# Tuning a nanobody against a thioesterase family protein

How can a binder grip a surface where acidic, basic and greasy side chains sit side by side? That is the problem posed by this site, formed mostly of strands, on a thioesterase family protein from Actinomycetes. The binder is a 115-residue nanobody. Every structure and outcome here comes from computation, and none has been measured in an assay.

Target sequence: MTEYSLPIVPRFAEIDQQNVVFNAHYLTWFDEALTGYFDHLDASYPDLMSAGLDMQLVHSEIDYAAPVRWRDAVRVAVVCERVGTTSFTIGFSVLRRRDDSAEILAVAGRNVYVVVSTDDWTKRPVPEKLRKVLS

Starting nanobody: QVQLVESGGGLVQAGGSLRLSCAASGFDVDEGWRYWYRQAPGKEREWVAAISWSGKLKEYADSVKGRFTISRDNAKNTVYLQMNSLKPEDTAVYYCYVKIGTEYWGQGTQVTVSA

Predicted structure:
Amino acid sequence: MTEYSLPIVPRFAEIDQQNVVFNAHYLTWFDEALTGYFDHLDASYPDLMSAGLDMQLVHSEIDYAAPVRWRDAVRVAVVCERVGTTSFTIGFSVLRRRDDSAEILAVAGRNVYVVVSTDDWTKRPVPEKLRKVLS
Amino acid sequence: QVQLVESGGGLVQAGGSLRLSCAASGFDVDEGWRYWYRQAPGKEREWVAAISWSGKLKEYADSVKGRFTISRDNAKNTVYLQMNSLKPEDTAVYYCYVKIGTEYWGQGTQVTVSA
Repeated sequence: MTEYSLPIVPRFAEIDQQNVVFNAHYLTWFDEALTGYFDHLDASYPDLMSAGLDMQLVHSEIDYAAPVRWRDAVRVAVVCERVGTTSFTIGFSVLRRRDDSAEILAVAGRNVYVVVSTDDWTKRPVPEKLRKVLS
Repeated sequence: QVQLVESGGGLVQAGGSLRLSCAASGFDVDEGWRYWYRQAPGKEREWVAAISWSGKLKEYADSVKGRFTISRDNAKNTVYLQMNSLKPEDTAVYYCYVKIGTEYWGQGTQVTVSA
């Protein structure tokens, strides 16, 4: 299976009082990685918008297995787990490497998105072009 | 009740292969990521591999990349770890793990790799 991953440089401002990346920022990293994933598949977010469609995040699950700290080498791997009629599910893994240590899986997640019309914000089928590249 | 049962461990010579299984019950096959961890004597438990609920995303610790393969058979609610080119440093108790609200660990299966 061909994987897509986005390198992430943790920002100093993302570090909380406990010297680790604050848990909410992983959702931002997932969003960045999803954007890159769609670009990689030649199915960009602007193309979706130009077709009068958008996507809404309706559900997230995140498991925090190990902390990420400033100066860790991080990548977010992305895959489409399932394509439904009006929704799709994206899986994420956050891998970190610290100095000489082995890469470990720090955070695992999945997000569910629904496709909506930008005209009336009702659910719409996943466009065939998007369905094809996500399958 | 969630149960995880590992099997397939044993004694093997360096360069050999083993296939570990983790049979699971008490939860839906679609409910989470599945994991393998291991713990060598005198060391902390360490992550080895993970697989997403669909099986499409697989991740490995550096020390096992290219040698170990995680897979799942959803019809049997079972996760596998195929371990090839085994080294003495792979000697450990191997645990399967899932988090469904709370953490669930199997009892572990011993893998011993002789020089």

Numbering runs sequentially along each chain, without an antibody scheme. Each round mutates the incumbent, the best design so far.

## Round 1: K99N

Q: Binder K99, in CDR3, grazes target D63. Is predicted binding preserved, improved or reduced following K99N?

A: Improved, and K99N is carried forward. Asparagine also just grazes D63, while binder D30 loses a backbone hydrogen bond to target R110. These contacts do not explain the gain.

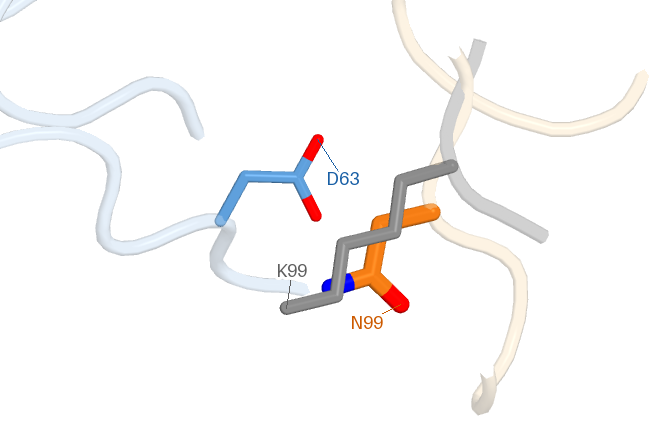
K99N near target D63, with the old side chain gray, the new one orange and target residues blue. Here and below, any dashes link polar atoms that lie close in one sampled model; the description keeps to bonds found in a majority of the models.

## Round 2: L57N

Q: Binder L57, in CDR2, rests against target A77, V79 and F92. Is L57N predicted to bind more strongly or weakly than the incumbent?

A: Far more weakly. No reliable complex emerges, perhaps because a polar amide suits this hydrophobic patch poorly.

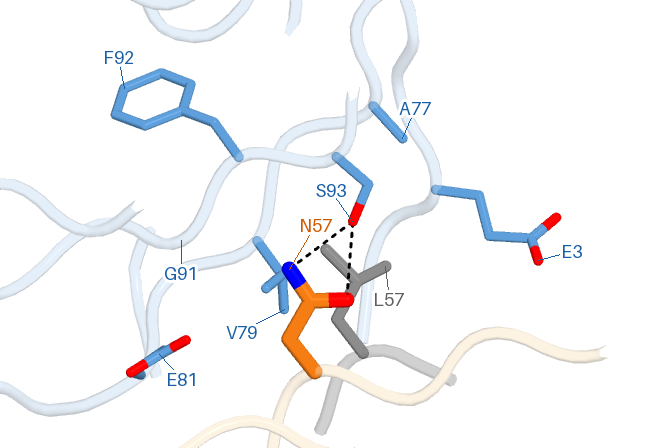
L57N with target A77, V79 and F92.

## Round 3: L57F

Q: I'm planning to introduce L57F, replacing the leucine against target A77, V79 and F92. What happens to predicted binding?

A: It falls sharply, leaving the placement uncertain. Phenylalanine is hydrophobic too, so shape probably matters as well.

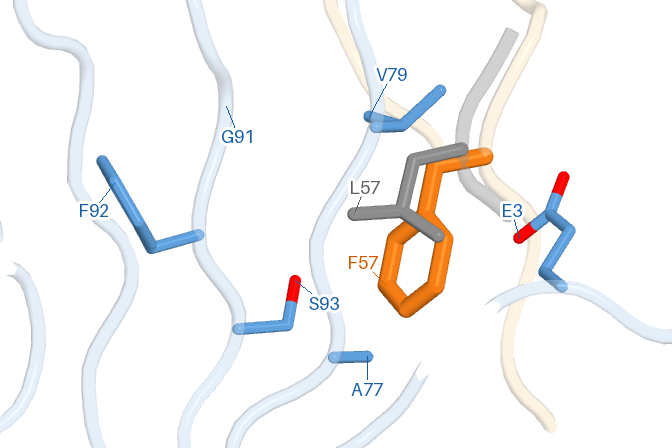
L57F beside target A77, V79 and F92.

## Round 4: Y35R

Q: In the incumbent, CDR1 residue Y35 hydrogen-bonds to target D63 and lies against both D63 and L105. Would Y35R make the binder better?

A: Probably not; it looks much worse, with no dependable pose. Arginine could pair with aspartate, but probably cannot replace the ring's packing.

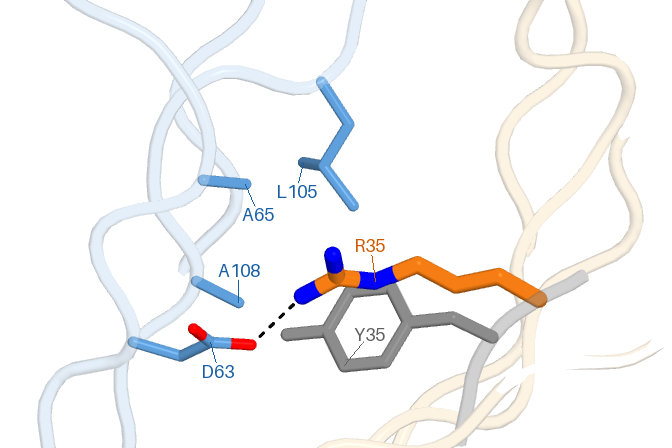
Y35R with target D63 and L105.

## Round 5: Y35K

Q: Does Y35K, replacing that same tyrosine against target D63 and L105, render the binder less effective?

A: Yes, it is predicted to be far less effective, and its pose is unresolved. A flexible cation again seems a poor substitute for an aromatic ring bearing a hydroxyl.

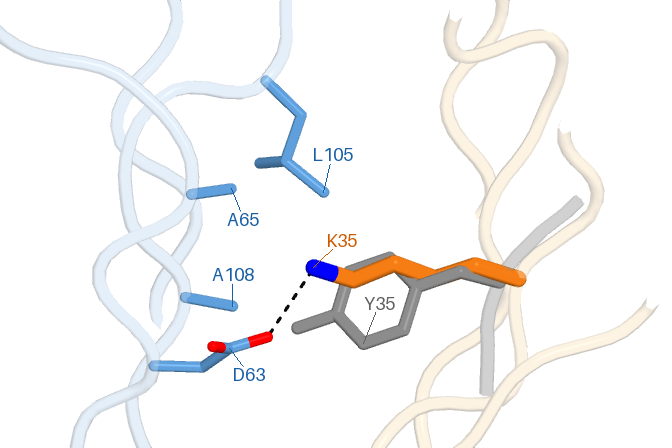
Y35K near target D63 and L105.

## Round 6: G32N

Q: Binder G32, in CDR1, brushes target E61 and R110. Is my colleague right that G32N binds more poorly than the incumbent?

A: Yes, according to the prediction. Asparagine finds no consistent partner, and binder W33 loses its packing against target F92 and S93. The new side chain may unsettle the loop without compensation.

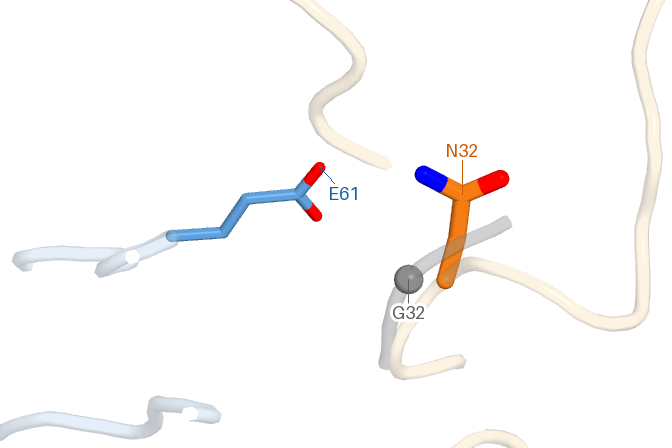
G32N near target E61.

## Round 7: W53T

Q: Binder W53, in CDR2, lies against target E81, R82 and R110. Is predicted binding preserved, improved or reduced following W53T?

A: Preserved, so the incumbent stays. Threonine only skims E81 and R110, suggesting that the large ring brings little net benefit among these charged residues.

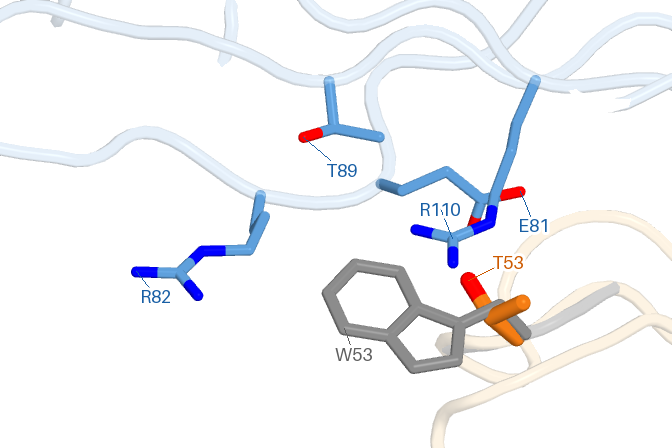
W53T with target E81, R82 and R110.

## Round 8: S52Y

Q: Binder S52, in CDR2, hydrogen-bonds to target E81. Is S52Y a stronger or weaker binder in the model?

A: Much weaker, with no trustworthy pose. Tyrosine is probably too long to place its hydroxyl where serine does.

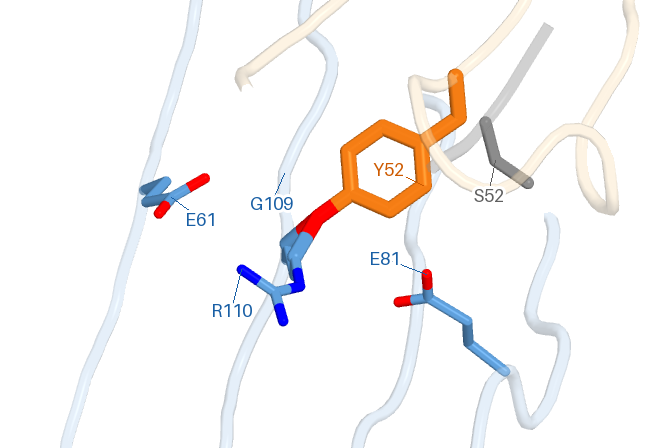
S52Y near target E81 and R110.

## Round 9: W53G

Q: I'm planning W53G, removing the binder ring that covers target E81, R82 and R110. What happens to predicted binding?

A: It increases, and the incumbent becomes K99N+W53G. The glycine backbone hydrogen-bonds to E81, and binder E31 gains a salt bridge to R82 and a backbone hydrogen bond to R110. Binder W33 trades packing on target F92 for G109. Since threonine brings no gain, glycine's flexibility or complete lack of a side chain may let these polar contacts form.

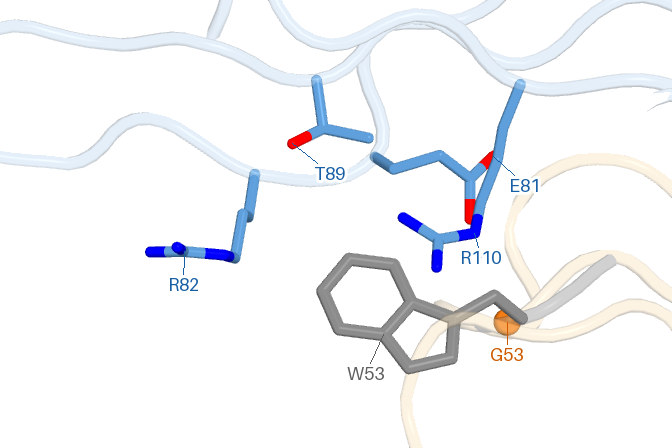
W53G with target E81, R82 and R110.

## Round 10: L57F

Q: Binder L57 now rests on target A77 and V79. Would L57F make this incumbent better?

A: Probably not; it looks far worse, and cannot be placed reliably. The ring seems ill suited to the patch in either background.

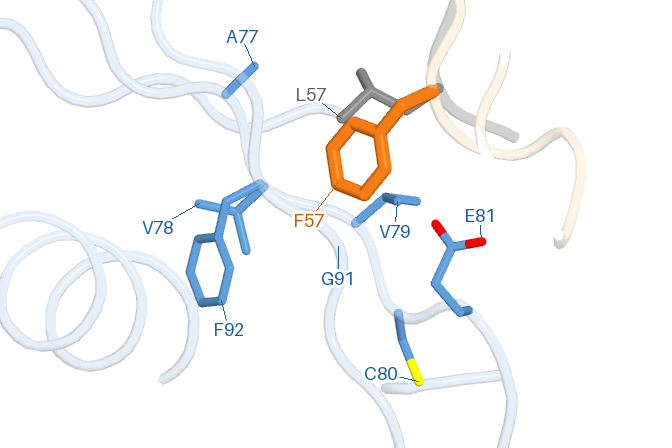
L57F laid onto the earlier design's pose, near target A77, V79 and F92.

## Round 11: L57I

Q: Does L57I, swapping the leucine on target A77 and V79 for its isomer, render the binder less effective?

A: Yes, far less effective in the prediction. Isoleucine keeps V79 but loses A77. Branching closer to the backbone probably spoils the fit, even at equal size.

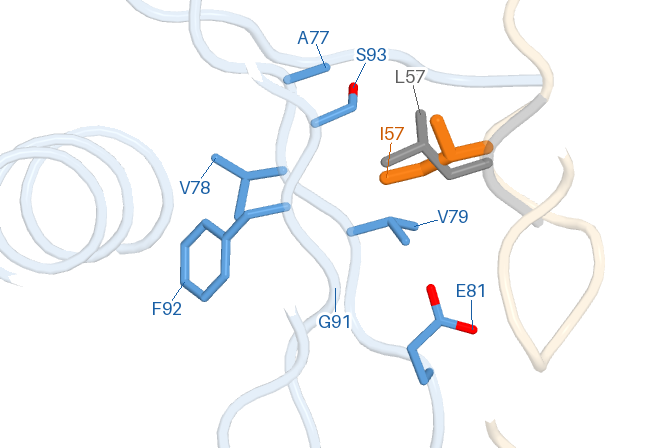
L57I beside target A77 and V79.

## Round 12: N99D

Q: Binder N99 lightly touches target D63. My colleague thinks N99D binds more poorly than the incumbent. Is that true?

A: Yes, predicted binding is much poorer, and no convincing pose appears. The two aspartates may repel. Lysine also trails asparagine here, so simple charge pairing cannot be the whole explanation.

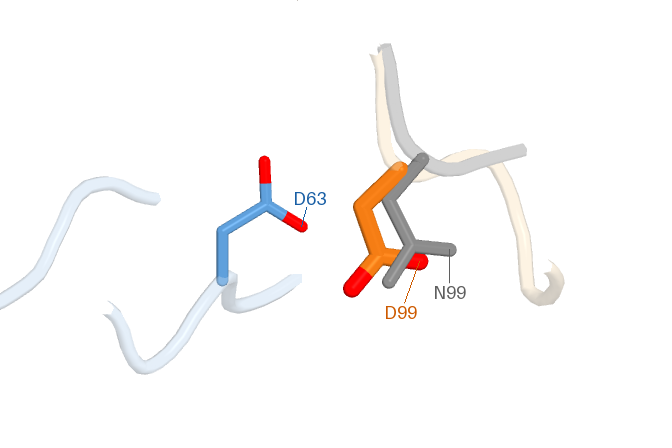
N99D laid onto the earlier design's pose, near target D63.

## Round 13: E31R

Q: Binder E31, in CDR1, forms salt bridges with target R82 and R110, plus a backbone hydrogen bond to R110. Is predicted binding preserved, improved or reduced following E31R?

A: Reduced. Arginine holds no stable contact, probably because reversing the charge turns attraction into repulsion.

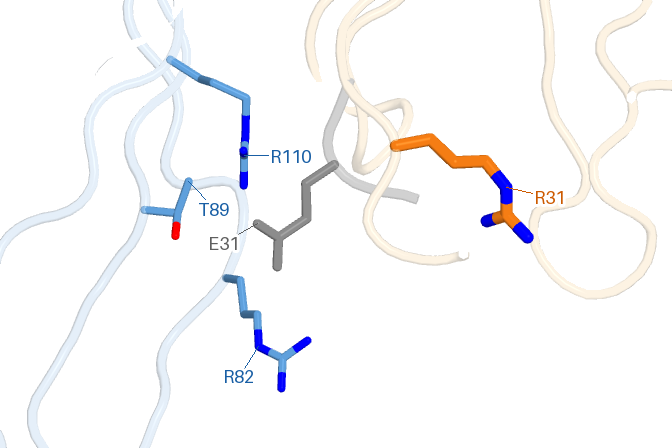
E31R with target R82 and R110.

## Round 14: L57R

Q: Binder L57 sits against target A77 and V79. Is L57R predicted to be stronger or weaker than the incumbent?

A: Far weaker, with its position on the target in doubt. A long, charged side chain probably matches neither the shape nor the chemistry of this patch.

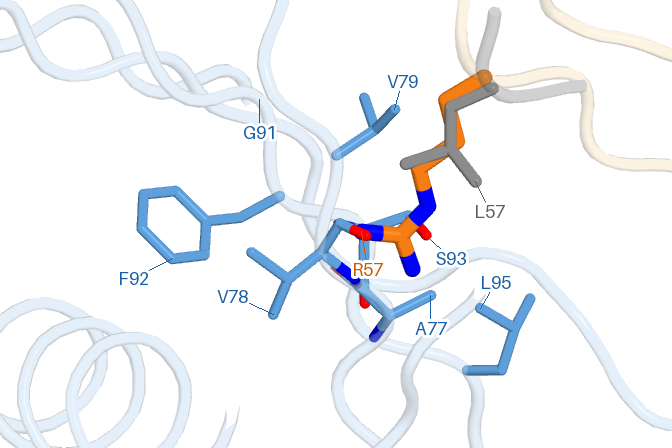
L57R laid onto the earlier design's pose, near target A77, V79 and F92.

## Round 15: G32K

Q: I'm planning G32K, where the binder's glycine now just brushes target R110. What happens to predicted binding?

A: It increases, making K99N+W53G+G32K the incumbent. Lysine forms a salt bridge with target E61, though it sits near the like-charged R110 and binder W33 loses its packing on target G109. Its reach and charge probably provide the compensation that asparagine lacks in the earlier background.

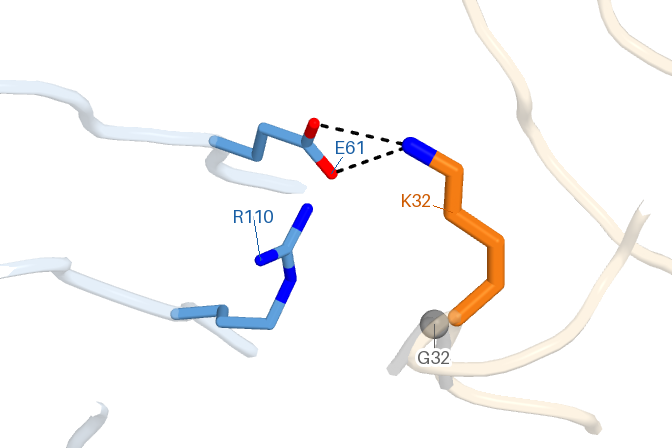
G32K with target E61 and R110.

## Round 16: S52Y

Q: Binder S52 still hydrogen-bonds to target E81. Would S52Y make this incumbent better?

A: Probably not; it looks much worse. Tyrosine lies against target V79, E81, G91 and R110, and binder E31 gains packing on E81. However, E81 loses its hydrogen bonds from binder positions 52 and 53 and its packing with S54. The added bulk apparently disrupts a more valuable polar network.

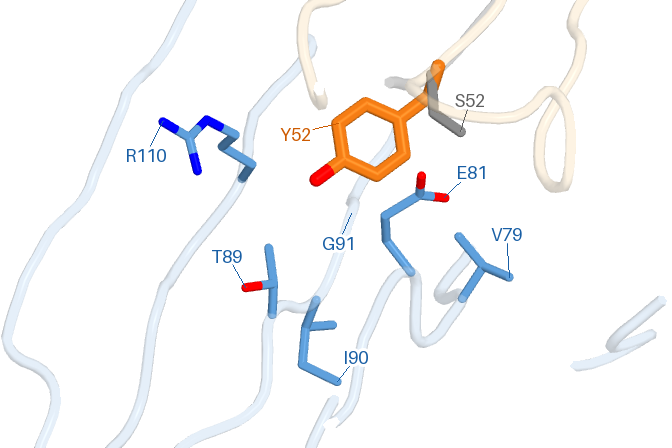
S52Y with target V79, E81, G91 and R110.

## Round 17: W33Y

Q: Binder W33, in CDR1, lies against target S93 and A108 and hydrogen-bonds to the G109 backbone. Does W33Y render the binder less effective?

A: Yes, less effective by prediction. Tyrosine keeps A108 and hydrogen-bonds to S93 and the target's F92 backbone, but the G109 bond disappears, as does binder E59's bond to S93. Tyrosine may compete with E59 for that serine.

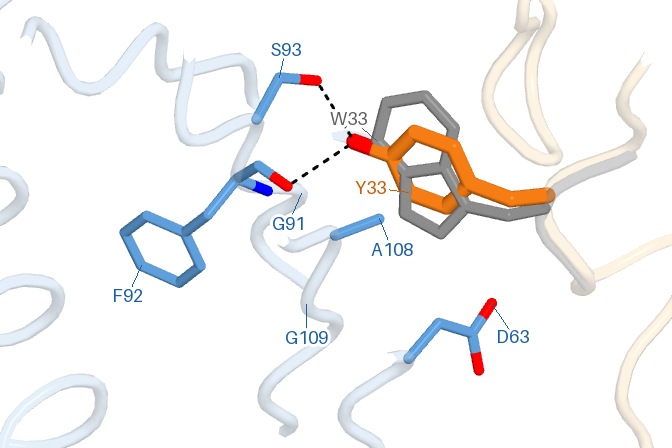
W33Y with target F92, S93, A108 and G109.

## The resulting design

The overall best is K99N+W53G+G32K. It has a confidently modelled interface and is predicted to bind far better than the start.

Final nanobody: QVQLVESGGGLVQAGGSLRLSCAASGFDVDEKWRYWYRQAPGKEREWVAAISGSGKLKEYADSVKGRFTISRDNAKNTVYLQMNSLKPEDTAVYYCYVNIGTEYWGQGTQVTVSA

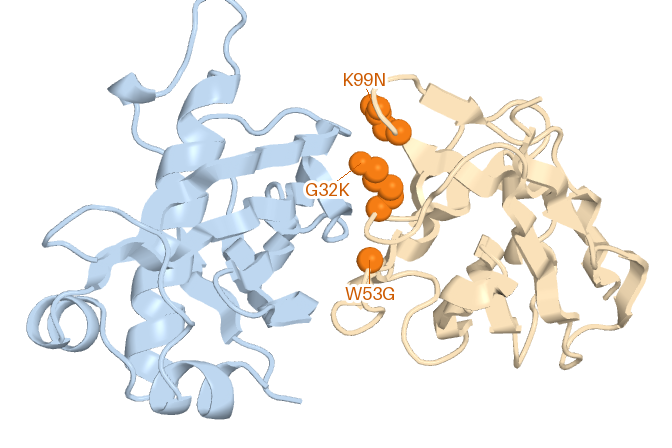
The whole final complex, with the target pale blue, the binder pale orange and side chains that differ from the start as orange spheres.

## What this target wants

The predictions favor closely fitted hydrophobic contacts. Binder L57 suits target A77, V79 and F92, where polar, charged, aromatic and differently branched replacements all fare far worse. Binder W33 is preferred to tyrosine against target S93, A108 and G109, and binder Y35 to either cation against target D63 and L105.

Around target E81, the predictions favor small hydrogen-bonding residues: binder S52, G53 and S54, with no bulky ring at 52. They also favor matched charges, with binder E31 facing target R82 and R110, and binder K32 reaching target E61. Neutral asparagine does best of those tried at binder position 99, near target D63. Avoid an acid there, or a base at binder position 31.

Other modelled contacts remain untested by mutation: binder W47 on target I104 and L105, binder K56 on target V79, and salt bridges from binder E59, D62 and K65 to target R75, R97 and E103, respectively.